# Fitting a minibinder to a TIGR02391 family protein

How do you cover a patch of greasy helices when charged and polar side chains crowd its edges? That is the problem posed by this TIGR02391 family protein from Actinomycetes. A binder has to bury hydrocarbon while leaving polar groups with either a partner or access to water.

Here is the target: MADRFSWDDRWQIEQDVNAAIGMLRDWRDVEENLGPGGPSLYAAHLHPWVWGAAATFWDAGHYREAVAQAARSISAHTQSKLGRTDISEGNLLKQAFSKEDPKPGAPRLRFPGDRNTETWRSRQEGAVAFAFGCYTGIRNVATHEHTLDWDEQEAFEYLAAFSVLARWVDECMVESIAGP

And here is our starting binder, with 73 residues in four helices: RRRSPRADFLLEILEAFEDFLENGGDSAPFEAVVDRMREAVIEATGGDEDAWERFDLDSPEAARVFEELAEQR

Co-folded model of the target and the binder:
């Protein structure tokens, strides 16, 4: 039997990641399996921070705005979790998931597991890379490139990506050092 | 109904992460994706080896780096 600690932690993370990958790979299969309400019915599987922020705009057909609101929601929840308001969004998430030790005013998000392993370090660095893609590649584009119209499928793929990021923030513990 | 280059690149990251998490997973493919991103940032900043830690994700340079990474797929 594999390490029970590793199995429990990996199972939860794997289910979240597999759901997001399924959404990204074949939205058409989701629509066919869930019927005409496809993405809306599948939205129950999105992290509450994401769908809670996106739903009103999504239901009104404002897909780009729905994605932007999900990104803002994750940033706000991360700010609240870390007690930090001096930076936001991509730069916040990048600093939050950094594998470097915390500094006064710069607490860290920490995945569970043995921090002396290459696996743990890769999770921290991977989260930084993913946050870069989500905020630089999607969120900032939504704000600055108003000529891009995202259809429902493309926008839902982006919500799925942000849902993964939200789950990672949500599951991490906070490591901090006392400030002045 | 094709995924955009942006969605494809995010999927590449997630798939590397999934492979890493499954059945005796090897972190090397995930590390390779991260290294590719880090090297692109270093190159965009004129070879600044410390750029990754200080790189402003809201900058025009960051946007260009991401587009280049996404288009390489």
């Amino acid at each position: 039997m594999a390490d029970r600690f590793s199995w429990d932690d990996r199972w939860q993370i794997e289910q979240d990641v597999n759901a997001a990958i399924g959404m990204l790979r074949d939205w058409r299969d989701v629509e066919e399996n869930l019927g005409p309400g496809g993405p809306s019915l599948y939205a129950a599987h999105l992290h509450p921070w994401v769908w809670g922020a996106a739903a009103t705009f999504w239901d009104a057909g404002h897909y780009r705005e729905a994605v932007a609101q999900a990104a803002r929601s994750i940033s706000a929840h991360t700010q609240s979790k870390l007690g930090r308001t001096d930076i936001s969004e991509g730069n916040l998430l990048k600093q939050a998931f950094s594998k470097e030790d915390p500094k006064p005013g710069a607490p860290r998000l920490r995945f569970p597991g043995d921090r002396n392993t290459e696996t743990w370090r890769s999770r921290q660095e991977g989260a930084v890379a993913f946050a870069f893609g989500c905020y630089t590649g999607i969120r900032n584009v939504a704000t600055h490139e108003h000529t891009l119209d995202w259809d429902e499928q493309e926008a839902f793929e982006y919500l799925a990506a942000f849902s993964v990021l939200a789950r990672w923030v949500d599951e991490c513990m906070v490591e901090s050092i006392a400030g002045p | 109904r094709r995924r955009s280059p942006r969605a494809d690149f995010l999927l590449e990251i997630l798939e590397a992460f999934e492979d890493f998490l499954e059945n005796g997973g090897d972190s090397a493919p995930f590390e390779a994706v991260v290294d590719r991103m880090r090297e692109a940032v270093i190159e965009a900043t004129g070879g600044d080896e410390d750029a990754w830690e200080r790189f402003d994700l809201d900058s025009p340079e960051a946007a260009r780096v991401f587009e280049e990474l996404a288009e390489q797929r």

Every structure and every verdict on binding that follows is computed, and none is measured. A script chooses the replacements, and each mutant is built on the best design so far, the incumbent. Replacements carry forward only when their mutant takes over that role.

## 1. V34L+L57F+A63Q

We begin with the binder's Val34, in helix 2, against target Glu125. Its loop residue Leu57 rests on target Gly90, Lys94 and Phe132, with backbone hydrogen bonds to Asn91, Thr136 and Asn140. Binder Ala63, in helix 4, grazes target Thr136.

The mutant comes out ahead in the prediction and becomes the incumbent. Leu34 and Phe57 keep their predecessors' partners, while Gln63 stays peripheral. The ring may fill its site more fully, but we cannot divide the credit.

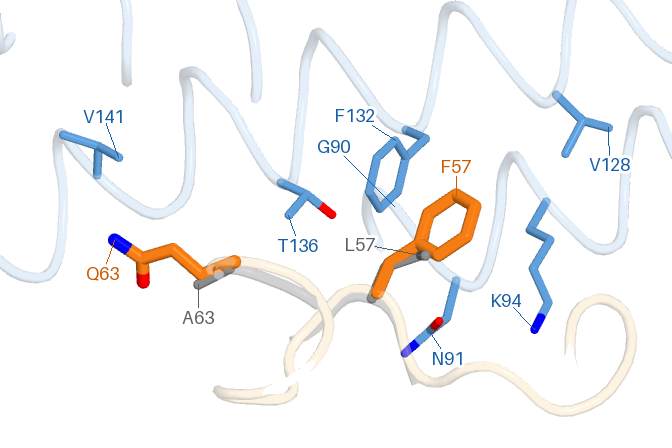
L57F and A63Q near target Lys94, Phe132 and Thr136, with old side chains gray, new ones orange and target residues blue. Dashes in these pictures mark polar contacts in a single prediction; the text counts only contacts that most of the models share.

## 2. L21A+L69K

In helix 1, binder Leu21 lies against target Ile13 and Glu14, and its backbone bonds to Arg10. Binder Leu69, in helix 4, just reaches target Phe132.

Predicted binding is far weaker. Ala21 retains only Glu14, and Lys69 finds no steady partner. Lost hydrophobic cover is a plausible cause at either position.

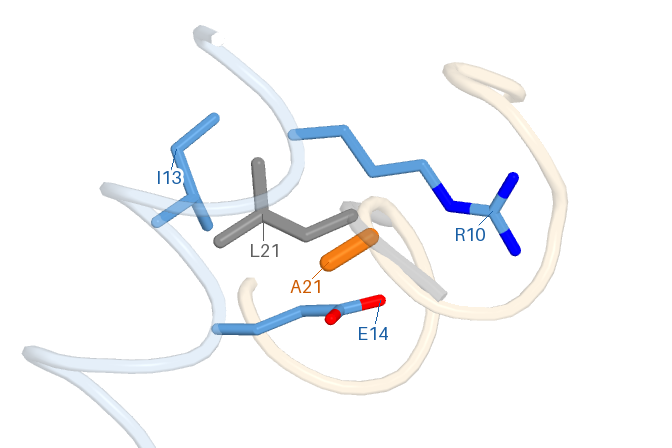
L21A beside target Arg10, Ile13 and Glu14.

## 3. S27H+E53D

The binder's Ser27, in helix 2, brushes target Glu118 and Ser122. Its Glu53, in helix 3, bonds through the backbone to target Lys94 and sits near the like charge of Glu100.

Predicted affinity is essentially unchanged, so the incumbent stays. His27 settles against Glu118, and Asp53 keeps the backbone bond while escaping Glu100. Apparently these adjustments matter little, or cancel.

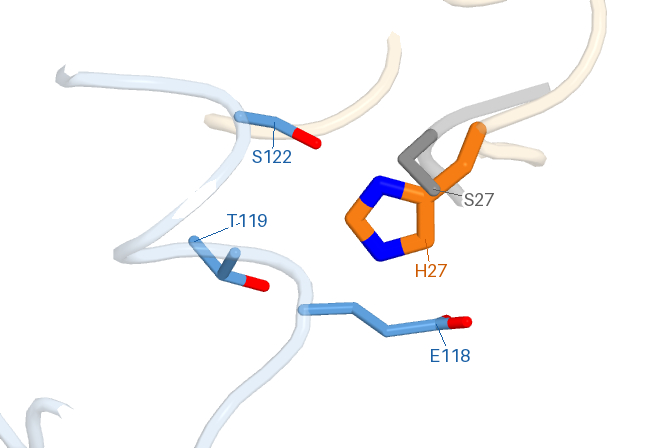
S27H with target Glu118, Thr119 and Ser122.

## 4. E22Q+F57Q

Binder Glu22 only skims target Arg10, Glu14 and Asn18. Binder Phe57 lies on target Gly90, Lys94 and Phe132.

This mutant falls far behind in the prediction, with no reliable placement on the target. We cannot read its contacts, but putting a polar amide where a ring was packed is the likelier culprit.

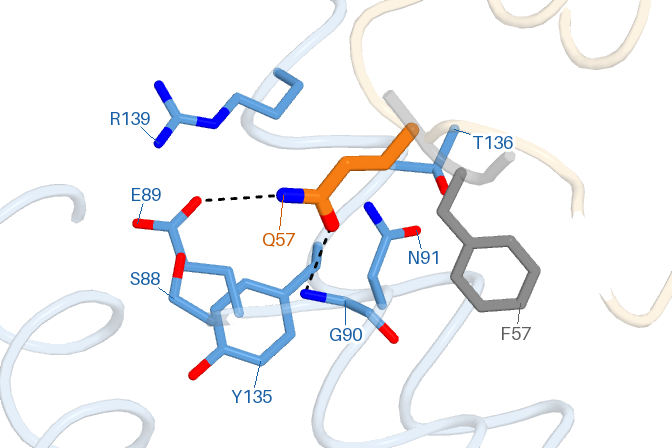
F57Q with target Gly90, Asn91 and Thr136.

## 5. L10A+F55H

From helix 1, binder Leu10 contacts target Phe130, Gly133 and Ile138. The binder's loop residue Phe55 touches target Phe132 and makes a backbone bond to Lys94.

Predicted affinity is much lower, and the binding arrangement is uncertain. Alanine could leave a cavity, and histidine is more polar than phenylalanine, so either might be responsible.

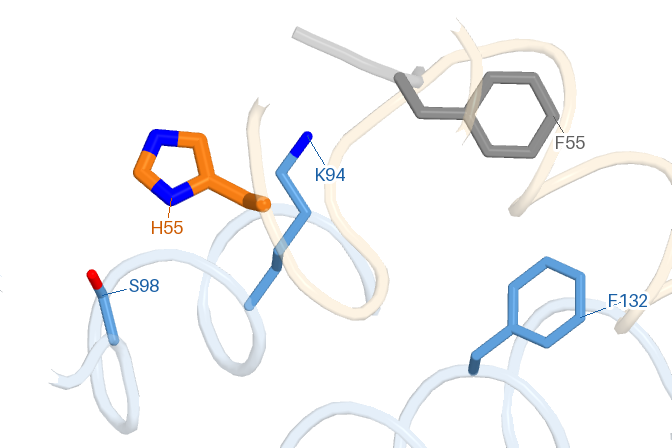
F55H, laid onto the incumbent's pose, near target Lys94 and Phe132.

## 6. L11Y+L14W+D58Q

Staying on helix 1, binder Leu11 meets target Ile21, Leu24 and Arg25, while binder Leu14 nestles among target Ile21, Phe130, Val164 and Trp168. In the binder's loop, Asp58 hydrogen-bonds to target Asn140.

The prediction puts this mutant far behind. Tyr11 shifts to target Glu157, Trp14 loses Ile21 and Trp168, and Gln58 bonds to Asn91 instead. The large rings probably disturb the seating of helix 1, which new hydrogen bonds do not make good.

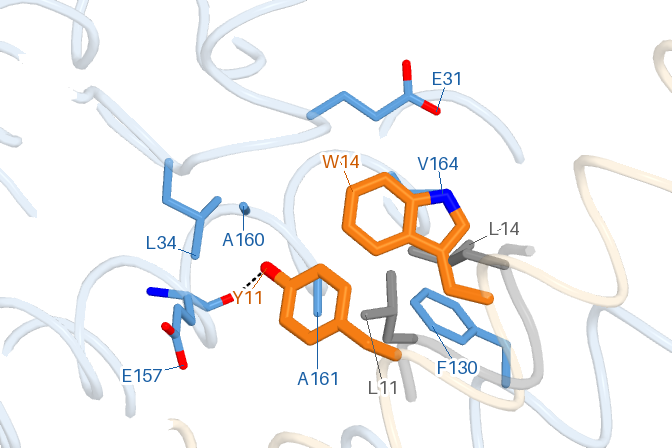
L14W and L11Y with target Phe130, Glu157 and Val164.

## 7. A7Q+L11I+F17Y

All these positions belong to the binder's helix 1. Ala7 touches target Glu157, Leu11 covers target Ile21, Leu24 and Arg25, and Phe17 leans on target Arg123 and Trp168.

Predicted binding is much weaker, with no trustworthy pose to inspect. Added bulk, a branch beside the backbone or a buried hydroxyl could each upset a close fit.

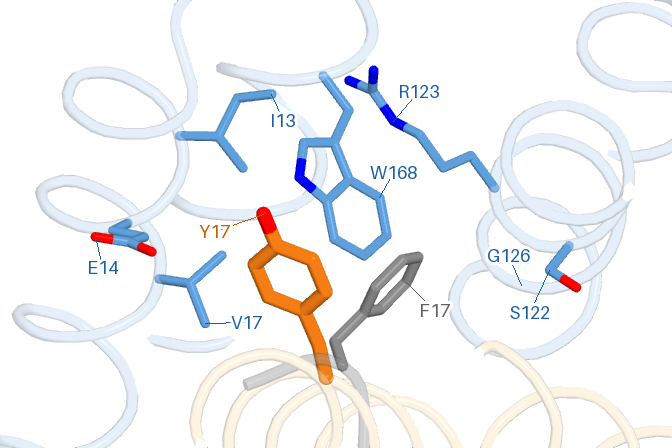
F17Y, superimposed on the incumbent's pose, near target Val17, Arg123 and Trp168.

## 8. L14Y+D58N

We return to binder Leu14, among target Ile21, Phe130, Val164 and Trp168, and binder Asp58, bonded to target Asn140.

The pair comes out far behind in the prediction. Tyr14 loses Ile21 and Trp168, just as tryptophan did, and Asn58 loses the hydrogen bond. The pocket seems to suit leucine's shape, though both ring substitutions come with a change at 58.

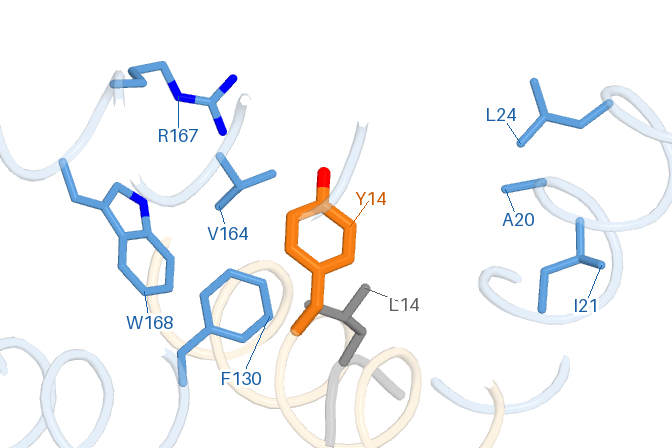
L14Y among target Ile21, Phe130, Val164 and Trp168.

## 9. I13M+E18R

In helix 1, binder Ile13 rests on target Phe130. Binder Glu18 touches target Ile21 and forms a salt bridge with Arg25.

The prediction is about level, and the incumbent remains. Met13 keeps Phe130, while Arg18 lies along Asn18 and Ile21 of the target despite the nearby positive Arg25. That salt bridge looks dispensable, perhaps because water screens it.

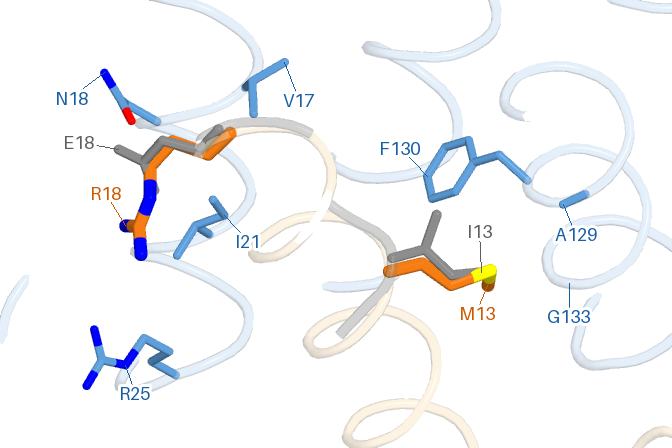
E18R and I13M with target Asn18, Ile21, Arg25 and Phe130.

## 10. G25S+F55W

Gly25, in the loop after the binder's helix 1, barely reaches target Thr119. Binder Phe55 has its ring on target Phe132 and its backbone bonded to Lys94.

Predicted affinity is lower. Ser25 gains contact with Thr119, but Trp55 leaves Phe132, and binder Glu53 loses its backbone bond to Lys94. Tryptophan may crowd the loop, or the turn may need glycine's flexibility.

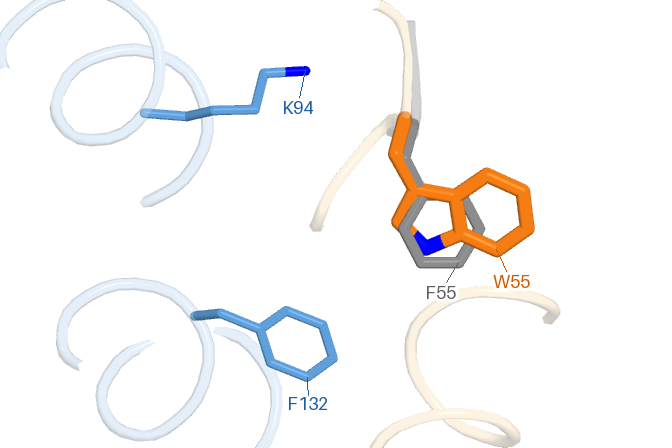
F55W beside target Lys94 and Phe132.

## 11. L14I+F17Y+F57L

Here the binder's Leu14 and Phe17 both touch target Trp168, with Leu14 also meeting Ile21, Phe130 and Val164. Binder Phe57 sits on target Gly90, Lys94 and Phe132.

The mutant trails far behind in the prediction and cannot be placed with confidence. Leu57 is compatible with a pose in the starting design, so suspicion falls on helix 1. Both mutants carrying Tyr17 lack a dependable pose, although neither isolates it.

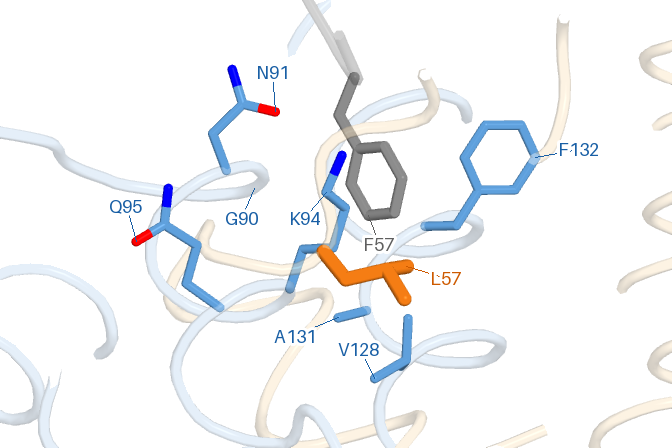
F57L, laid onto the incumbent's pose, near target Gly90, Lys94 and Phe132.

## 12. R6N+F57Y

Early in helix 1, binder Arg6 bonds to the backbone of target Gly137 and stretches across Ile138, Val141 and Tyr158. Binder Phe57 occupies its site beside target Lys94 and Phe132.

Predicted binding is weaker. Tyr57 preserves the ring's contacts, whereas Asn6 keeps only the hydrogen bond. Arginine's long chain probably supplies useful packing, though a cost from tyrosine's hydroxyl remains possible.

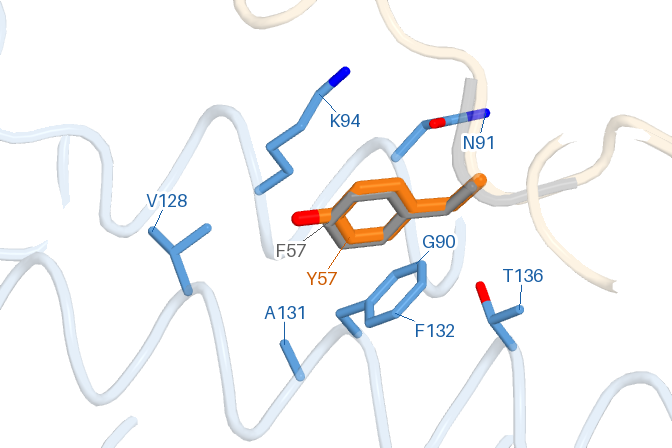
F57Y with target Gly90, Lys94, Phe132 and Thr136.

## 13. E18Q+F55I

Binder Glu18 touches target Ile21 and pairs with Arg25. Binder Phe55 contacts target Phe132 and, through its backbone, Lys94.

Predicted affinity is higher, and this is our new incumbent. Gln18 trades the salt bridge for a hydrogen bond to target Asn18, still touching Ile21. Ile55 keeps the backbone bond without touching Phe132, so losing that contact is unlikely to explain the Trp55 result alone. The new bond may help, as may a compact hydrophobic residue in the loop.

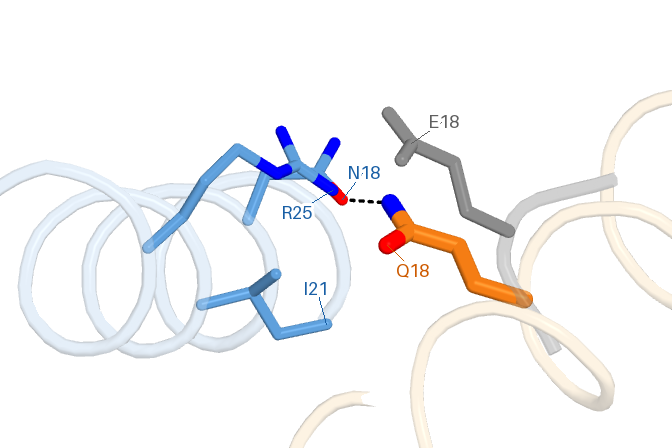
E18Q with target Asn18, Ile21 and Arg25.

## 14. E22L+F66V

Binder Glu22 grazes target Asn18. From helix 4, binder Phe66 spreads over target Phe132, Gly133 and Gly137.

This one comes out behind in the prediction. Leu22 remains marginal, and Val66 leaves Gly133 while picking up Thr136. Glycines expose a flat stretch of helix, which a ring plausibly covers better than valine.

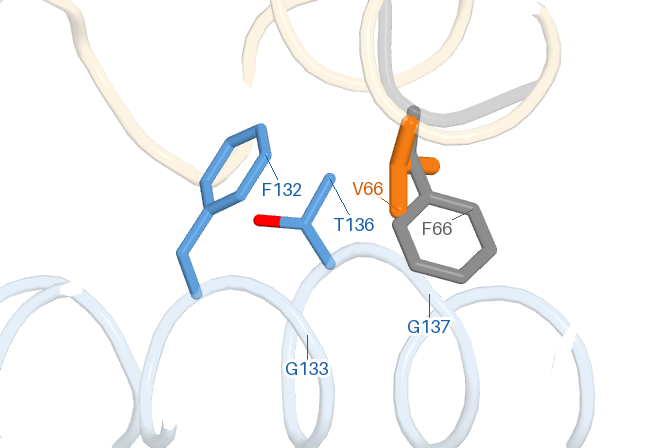
F66V over target Phe132, Gly133, Thr136 and Gly137.

## 15. M37I+A70V

In helix 2, binder Met37 lies on target Ala129 and Phe132. Binder Ala70, in helix 4, makes no lasting contact with the target.

Predicted binding is stronger, and both replacements enter the incumbent. Yet Ile37 only brushes those partners, and Val70 still has none. The contacts do not explain the gain; better packing within the binder is one guess.

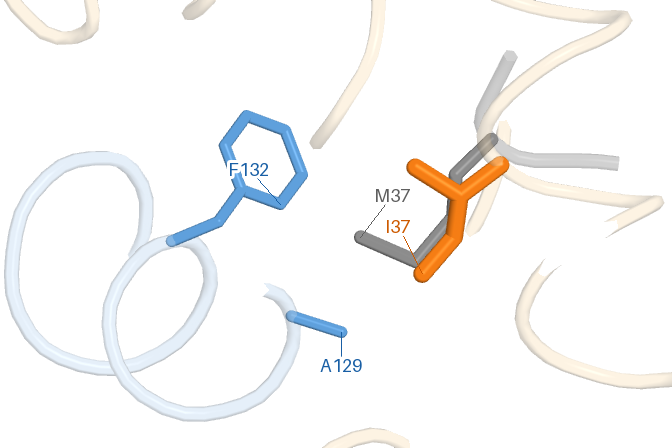
M37I near target Ala129 and Phe132.

## 16. F20A+Q63T

Binder Phe20, late in helix 1, rests on target Thr119. Binder Gln63 lightly touches target Thr136 and Val141.

Predicted affinity holds roughly steady, and we keep the incumbent. Ala20 scarcely reaches Thr119, and Thr63 only grazes Thr136. Even a large ring seems to contribute little at this edge.

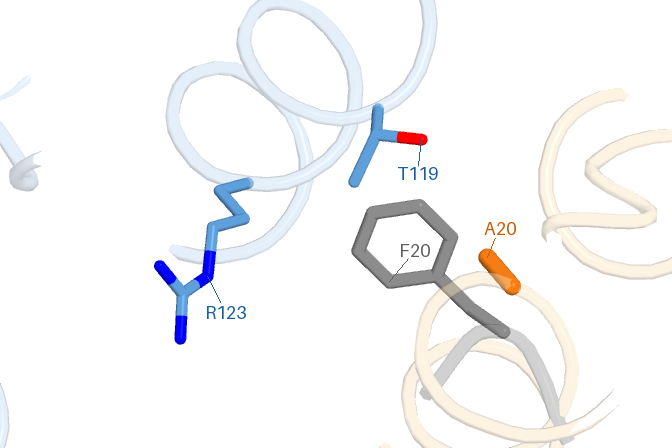
F20A beside target Thr119 and Arg123.

## 17. F57L+D58L

These are neighbours in the binder's loop: Phe57 on target Gly90, Lys94 and Phe132, and Asp58 bonded to target Asn140.

The prediction gives weaker binding. Leu57 retains the same partners and backbone bonds, but the side chain of Leu58 cannot hydrogen-bond. That loss is a likely cost, perhaps compounded by the smaller residue at 57.

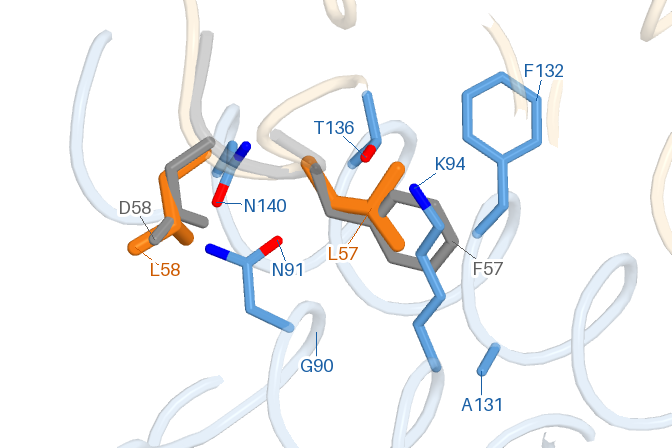
F57L and D58L with target Asn91, Lys94, Phe132 and Asn140.

## 18. A7Y+V65L

Binder Ala7 sits against target Glu157, and binder Val65, in helix 4, against target Phe132.

Predicted affinity is lower. Leu65 keeps Phe132, and Tyr7 adds hydrogen bonds to the backbone of target Leu24 and Arg25. Meanwhile, binder Leu10 loses target Ile138 and binder Phe17 loses target Trp168. The tyrosine may win its bonds by nudging helix 1 out of place.

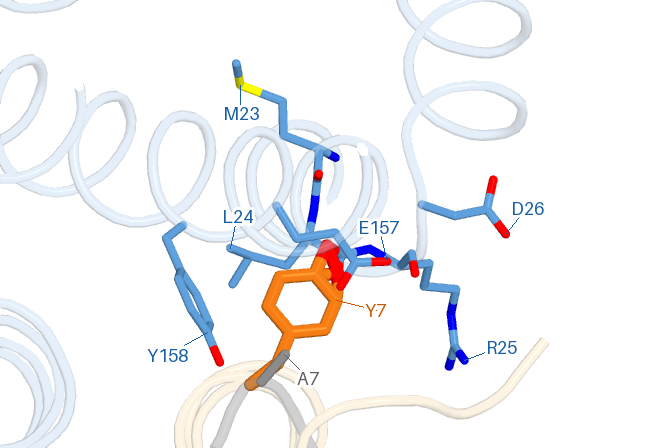
A7Y with target Leu24, Arg25 and Glu157.

## What this target wants

The best design is mutant 15, which carries E18Q+V34L+M37I+F55I+L57F+A63Q+A70V. It has a confidently modelled interface and far stronger predicted binding than the starting design.

Its sequence is: RRRSPRADFLLEILEAFQDFLENGGDSAPFEAVLDRIREAVIEATGGDEDAWERIDFDSPEAQRVFEELVEQR

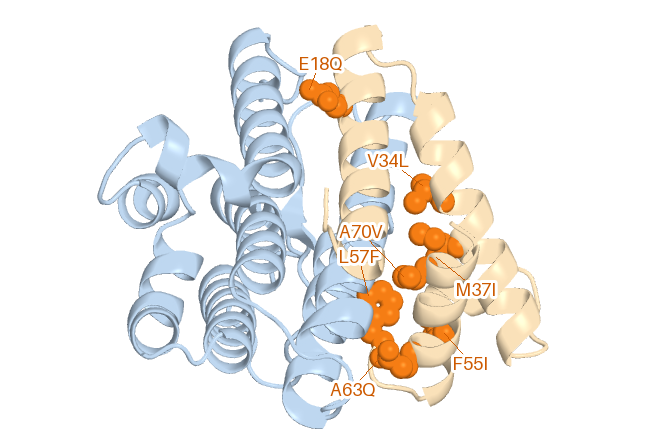
The final complex, with the target pale blue, the binder pale orange and side chains that differ from the start as orange spheres.

Because replacements always come in groups, these preferences are inferences. The predictions favor a closely fitted hydrophobic face on the binder's helix 1: Leu10, Leu11, Leu14 and Phe17 against target Ile21, Leu24, Phe130, Ile138 and Trp168. Flanking them, they favor the binder's long Arg6, small Ala7, Leu21 and a neutral amide at 18 that reaches target Asn18.

Around target Phe132, the predictions favor phenylalanine at binder positions 57 and 66, with compact isoleucine at 55. They also favor a loop that keeps its backbone bonds to target Asn91, Lys94, Thr136 and Asn140, with binder Asp58 bonded to Asn140 as well. Binder positions 13, 20, 27, 53 and 63 appear more forgiving.

What they disfavor is extra bulk on the buried face of helix 1, trimming its leucines, and polar groups in place of buried hydrocarbon. On this surface, a new hydrogen bond is not predicted to pay if it costs the packing around it.